Designing a minibinder against phosphocarrier protein HPr

The target is HPr from a Planctomycetaceae bacterium: MTAATQELPQGPGPLTARRRVVFTRASGLHLRPADQLVRRAAAFQADIWLEGPGGRASGKSLLDLMVLAAACGTMLEIEARGPDAEEAVAALAALIGTGFEASEEGGHYAR

The starting binder is: SSDEDEDEEEARIIEKQMENIERIKEYLVKDIEELRREAKDGDDDDDDEEEIERLEWIYEQLMEEFDALLKRLRRKLKKLKS

Structure prediction before any mutation:
Amino acid sequence: MTAATQELPQGPGPLTARRRVVFTRASGLHLRPADQLVRRAAAFQADIWLEGPGGRASGKSLLDLMVLAAACGTMLEIEARGPDAEEAVAALAALIGTGFEASEEGGHYAR
Amino acid sequence: SSDEDEDEEEARIIEKQMENIERIKEYLVKDIEELRREAKDGDDDDDDEEEIERLEWIYEQLMEEFDALLKRLRRKLKKLKS
């Protein structure tokens, strides 16, 4: 891996992945969905960010994500950089795309 | 003057930010109340209790950060209106 932080075409440089996401919940990103997202993101080695019109937040910081959600509404972009960047983006996009389906039943963390 | 018009627009933006933060605080209160109800109905598994305590701690941190942010925004708003 080079130390480059720029987005580059696929090649020997640092692994970077990006994906636009739309939150499917009417209320946007609130405490339980944001917590699920942060916990999923913590499983990856890559640095992960969410970015929107109101700014940029680490995908591993629940406070930063909640502040970003307050500023941005429902459209954000996921960026990841690191050895598992594509896997991280895919996993987070899938979680967001399902509307955090596993948490909708009430017993959110037991399921 | 045009300076006063720009201060008025910045003040409006800040007021909207403050309204958004208050709305998110209301969502957080509802989220934590629902979490507490689910914990009451759940079993006595220590893993569930640890997750609830962690989320309550995070909730308290978030509320403190939002209150601090509101305080800074109120101060900035006061300067624009002075």

The target site includes helical residues Leu31, Arg32, Asp35, Arg39, Leu62, Leu63, Met66 and Val67, and loop residues such as His30, Ala69 and Tyr109. Nothing here is measured: all structures and binding effects are computational predictions. Each design substitutes binder residues in the parent, the best design up to that point.

Problem: Is the Leu28→Glu, Gly42→Leu design worse at binding than the starting sequence?

Solution: No, it is predicted to be better, and becomes the parent. The start has no reliable docked position. Now Glu28, in the binder's first helix, hydrogen-bonds to the backbone of target Leu31 and lies against Leu31 and Met66. Leu42, in the loop, makes no lasting contact. That hydrogen bond may anchor the binder, though neither substitution is tested alone.

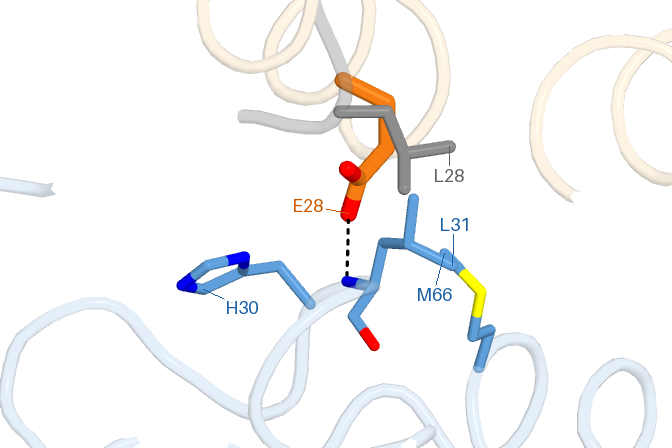
Leu28→Glu near target His30, Leu31 and Met66, with the old side chain gray, the new orange and target residues blue. In every panel, a dashed line is a polar contact in that particular model; only those that persist from model to model count as bonds in the text.

Problem: What would you expect Ile24→Leu with Glu51→Lys to do to binding?

Solution: Probably weaken it greatly. In the parent, Ile24 rests on target Met66, and Glu51, in the second helix, forms a salt bridge with target Arg39. Lysine would repel that arginine, and leucine branches differently from isoleucine. Either could explain why no dependable pose remains.

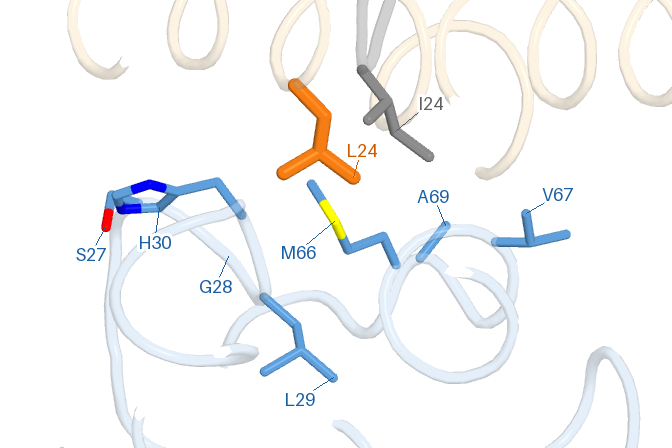
Ile24→Leu near target His30, Met66 and Val67.

Problem: Is Leu55→Glu worth making?

Solution: Probably not; binding is predicted to fall steeply. Leu55, in the second helix, only grazes target Leu31 and Asp35, yet the variant has no credible pose. A carboxylate plausibly suits neither a greasy neighbour nor an acidic one.

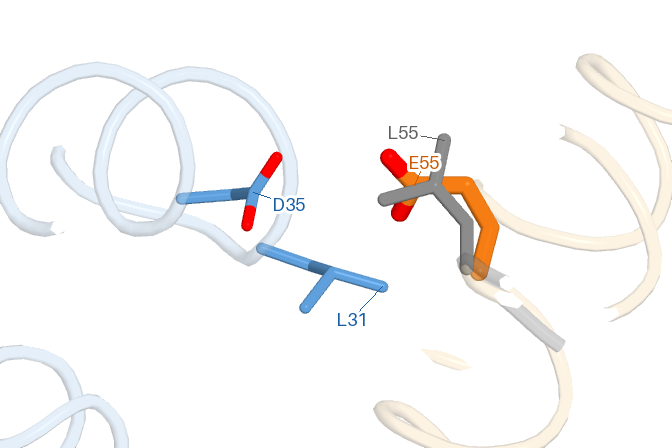
Leu55→Glu, overlaid on the parent's pose, near target Leu31 and Asp35.

Problem: Is binding worse or better with Glu51→Arg and Leu55→Val?

Solution: Far worse, by prediction, and the docking becomes uncertain. A positive charge again replaces the partner of target Arg39, while the shorter valine may not reach target Leu31 and Asp35. Their effects cannot be separated.

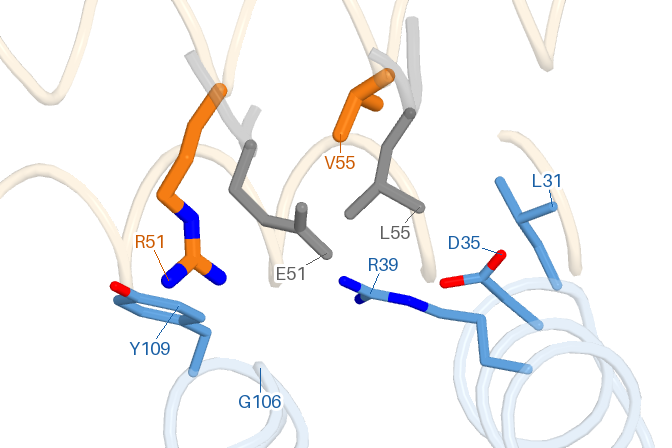
Glu51→Arg and Leu55→Val, overlaid on the parent's pose, near target Leu31, Asp35 and Arg39.

Problem: Does Glu38→Asp with Glu65→Ala reduce affinity?

Solution: Yes, computed affinity drops sharply, with no settled pose. Glu38, in the first helix, brushes target Tyr109, and Glu65, in the second, lies against target Leu63. Both replacements are shorter and may give up these contacts; even glutamate offers methylene groups for packing.

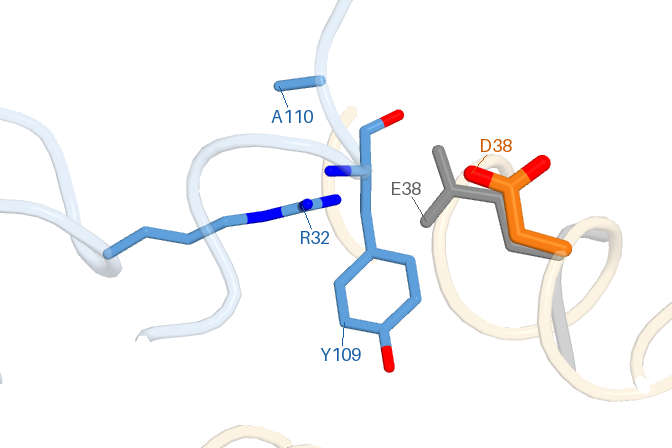
Glu38→Asp, overlaid on the parent's pose, near target Arg32 and Tyr109.

Problem: Is the Leu55→Tyr design worse at binding than the parent?

Solution: Yes, it is predicted to be worse. Where leucine has only a light touch, tyrosine presses against target Leu31, Arg32 and Asp35, and binder Ile58 also gains contact with Leu31. The added contacts do not explain the loss; perhaps this position requires leucine's particular size and shape.

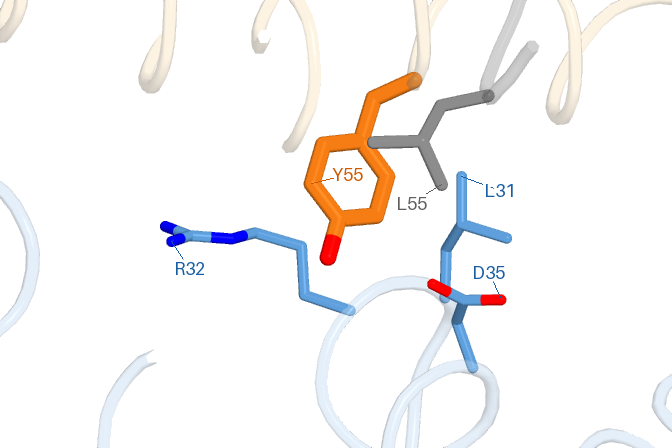
Leu55→Tyr near target Leu31, Arg32 and Asp35.

Problem: What, if anything, should Asp31→Tyr do to binding?

Solution: Probably strengthen it, so this design becomes the parent. This first-helix position trades a salt bridge with target Arg32 for packing on target Leu31. Binder Asp48 also meets target Tyr109, while binder Leu35 leaves Arg32. Covering a hydrophobic side chain may be worth more here than an ion pair competing with water.

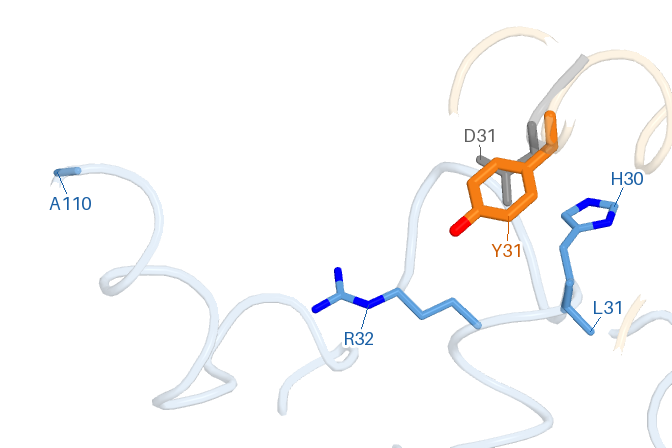
Asp31→Tyr near target His30, Leu31 and Arg32.

Problem: Are Glu51→Asp and Arg54→Tyr worth making?

Solution: Probably not; a large loss of binding is predicted. Arg54, in the second helix, pairs with target Asp35 and lies along Arg39. Tyr54 instead meets target Leu62, and Asp51 has no lasting partner. The binder shifts, bringing its first helix onto target Ala70 but losing contacts with target Met66, Leu62 and Tyr109. The salt bridge may help hold it in register.

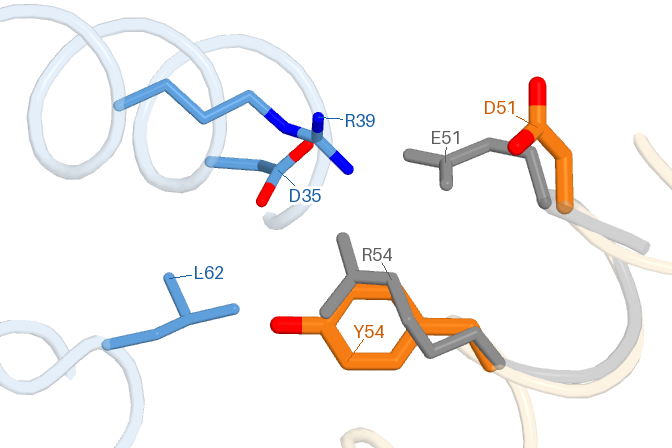
Arg54→Tyr and Glu51→Asp, with the parent overlaid on the new pose, near target Asp35, Arg39 and Leu62.

Problem: Is binding worse or better with Glu28→Trp and Arg54→Trp?

Solution: Much worse in the model, which finds no convincing pose. In the parent, Glu28 hydrogen-bonds to target His30 and the Leu31 backbone, and Arg54 pairs with target Asp35. Bulky indoles can neither accept hydrogen bonds like a carboxylate nor form salt bridges, so both anchors are probably lost.

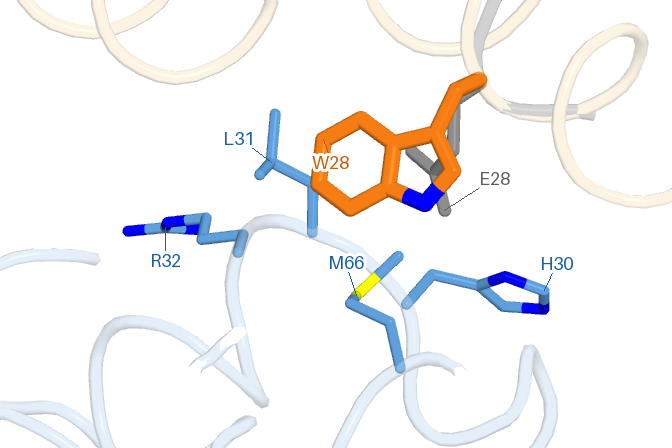
Glu28→Trp, overlaid on the parent's pose, near target His30, Leu31 and Met66.

Problem: Does Glu50→Arg with Ile58→Val reduce affinity?

Solution: No, predicted affinity rises, and this design becomes the parent. Both positions are in the second helix. Residue 50 has no regular target contact before or after, and Val58 skims target Leu31, Asp35 and Leu62 just as isoleucine does. Binder Leu55 now settles against Asp35, hinting at a closer fit, but the contacts explain little more.

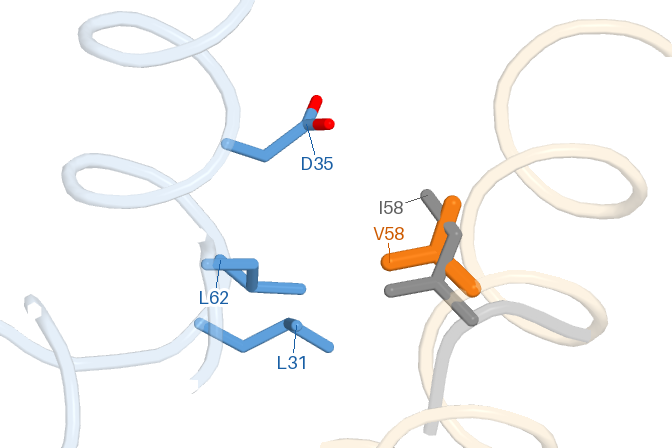
Ile58→Val near target Leu31, Asp35 and Leu62.

Problem: Is the Lys16→Arg, Leu35→Tyr design worse at binding than the parent?

Solution: Yes, it is predicted to be far worse. In the first helix, Leu35 rests on target Tyr109, a contact tyrosine fails to keep, although binder Tyr31 gains one with target Arg32. Residue 16 has no stable target contact either way, leaving the lost packing as the visible suspect.

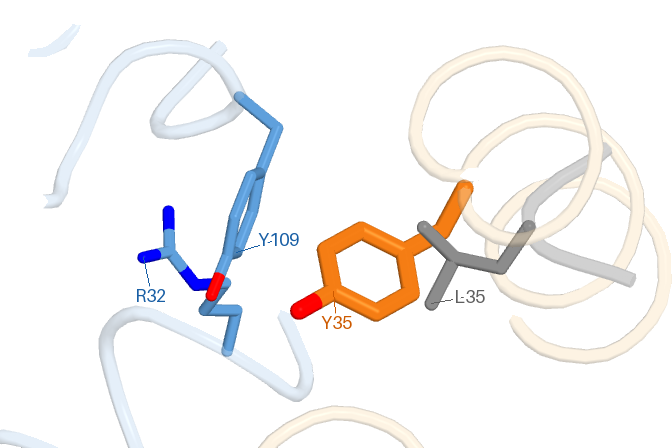
Leu35→Tyr near target Arg32 and Tyr109.

Problem: What would you expect from Leu55→Ile with Leu62→Phe?

Solution: Probably much weaker binding, and no pose is trustworthy. Binder Leu62, in the second helix, nestles against target Leu62, Leu63 and Met66, where a rigid ring may not fit. Isoleucine, branched nearer the backbone, may also disturb Leu55's contact with target Asp35.

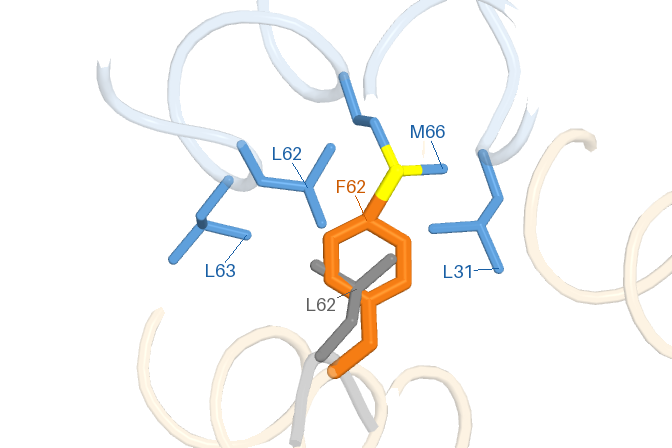
Leu62→Phe near target Leu31, Leu62, Leu63 and Met66.

Problem: Are Ile32→Leu and Phe66→Leu worth making?

Solution: Probably not; binding is expected to fall heavily. Phe66, in the second helix, covers target Leu63 and Met66, whereas leucine reaches only Leu63. Residue 32 loses its faint contact with target Leu31, and binder Leu55 comes off target Asp35. Together, these changes seem to thin the hydrophobic packing.

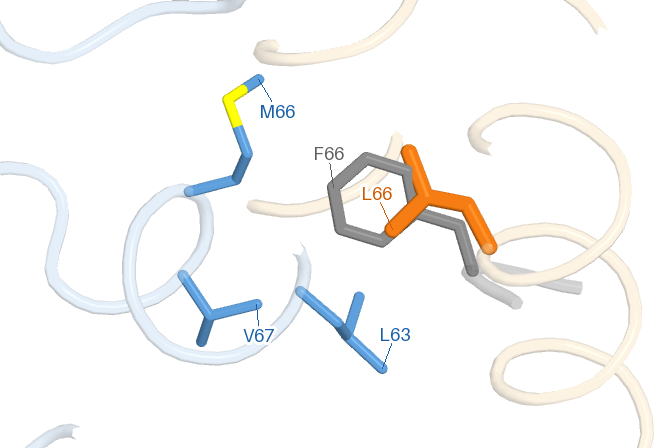
Phe66→Leu near target Leu63, Met66 and Val67.

Problem: Is binding worse or better with Leu35→Tyr alone?

Solution: Worse, by prediction, though less so than when paired with Lys16→Arg. Contact with target Tyr109 again disappears as binder Tyr31 meets target Arg32, suggesting that compact leucine fits this spot better. Arg16 apparently adds a cost that the contacts do not explain.

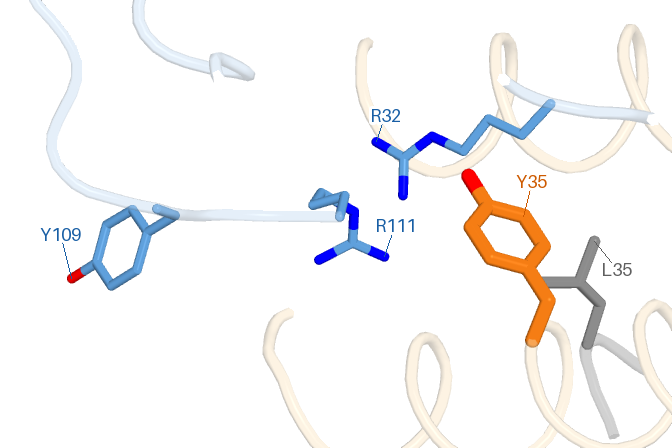
Leu35→Tyr near target Arg32, Tyr109 and Arg111.

Problem: Does Asn20→Phe with Leu55→Arg reduce affinity?

Solution: Yes, modelled affinity falls greatly, and the binder has no definite placement. Asn20, in the first helix, just reaches target Val67 and Ala69, where a ring might crowd. Arg55 could in principle pair with target Asp35, but it gives up leucine's shape and brings positive charge toward target Arg32.

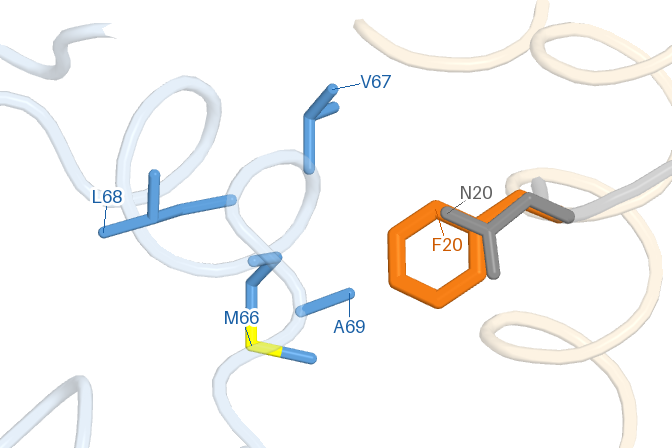
Asn20→Phe, overlaid on the parent's pose, near target Met66, Val67 and Ala69.

Problem: Is the Tyr27→His, Arg54→Trp design worse at binding than the parent?

Solution: Yes, it is predicted to be much worse, with no secure pose. Tyr27, in the first helix, leans on target His30, and histidine offers a smaller ring. Trp54 cannot keep the salt bridge to target Asp35, a loss shared by every substitution tried there, though always alongside another change.

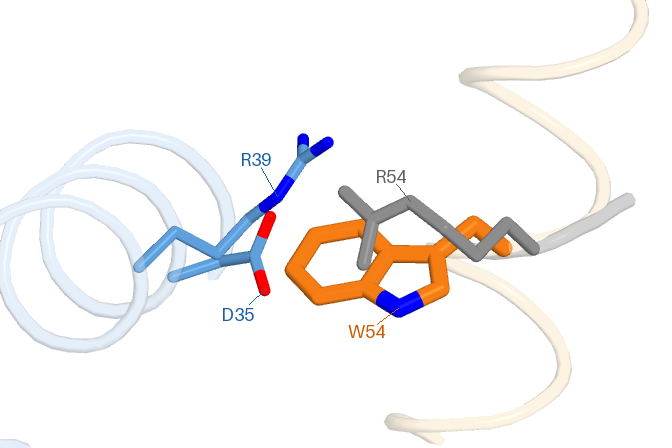
Arg54→Trp, overlaid on the parent's pose, near target Asp35 and Arg39.

The best design overall carries Leu28→Glu, Asp31→Tyr, Gly42→Leu, Glu50→Arg and Ile58→Val. It docks confidently and is predicted to bind far better than the start: SSDEDEDEEEARIIEKQMENIERIKEYEVKYIEELRREAKDLDDDDDDEREIERLEWVYEQLMEEFDALLKRLRRKLKKLKS

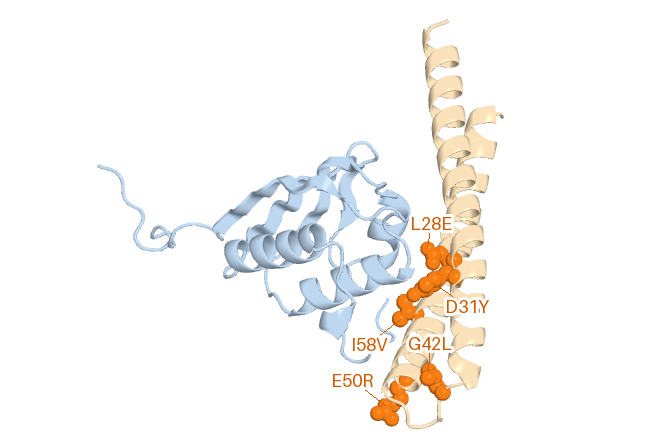
The final complex, with the target pale blue, the binder pale orange and side chains that differ from the start as orange spheres.

What does this target want from a binder? The predictions favor hydrophobic cover for its Leu31, Leu62, Leu63 and Met66, supplied by binder Ile24, Tyr31, Tyr59, Leu62 and Phe66, with Glu65 also lying on Leu63. They favor binder Tyr27 against target His30, and leucines at 35 and 55 against target Tyr109 and Asp35.

The favored polar partners are binder Glu28, hydrogen-bonded to target His30 and the Leu31 backbone; Glu51, paired with target Arg32 and Arg39; and Arg54, paired with target Asp35. The predictions argue against glutamate or tyrosine at binder position 55 and tyrosine at 35. Less certainly, because these come only in paired substitutions, they disfavor positive charge at 51, aromatic rings at 28, 54 or 62, and a smaller side chain at 66.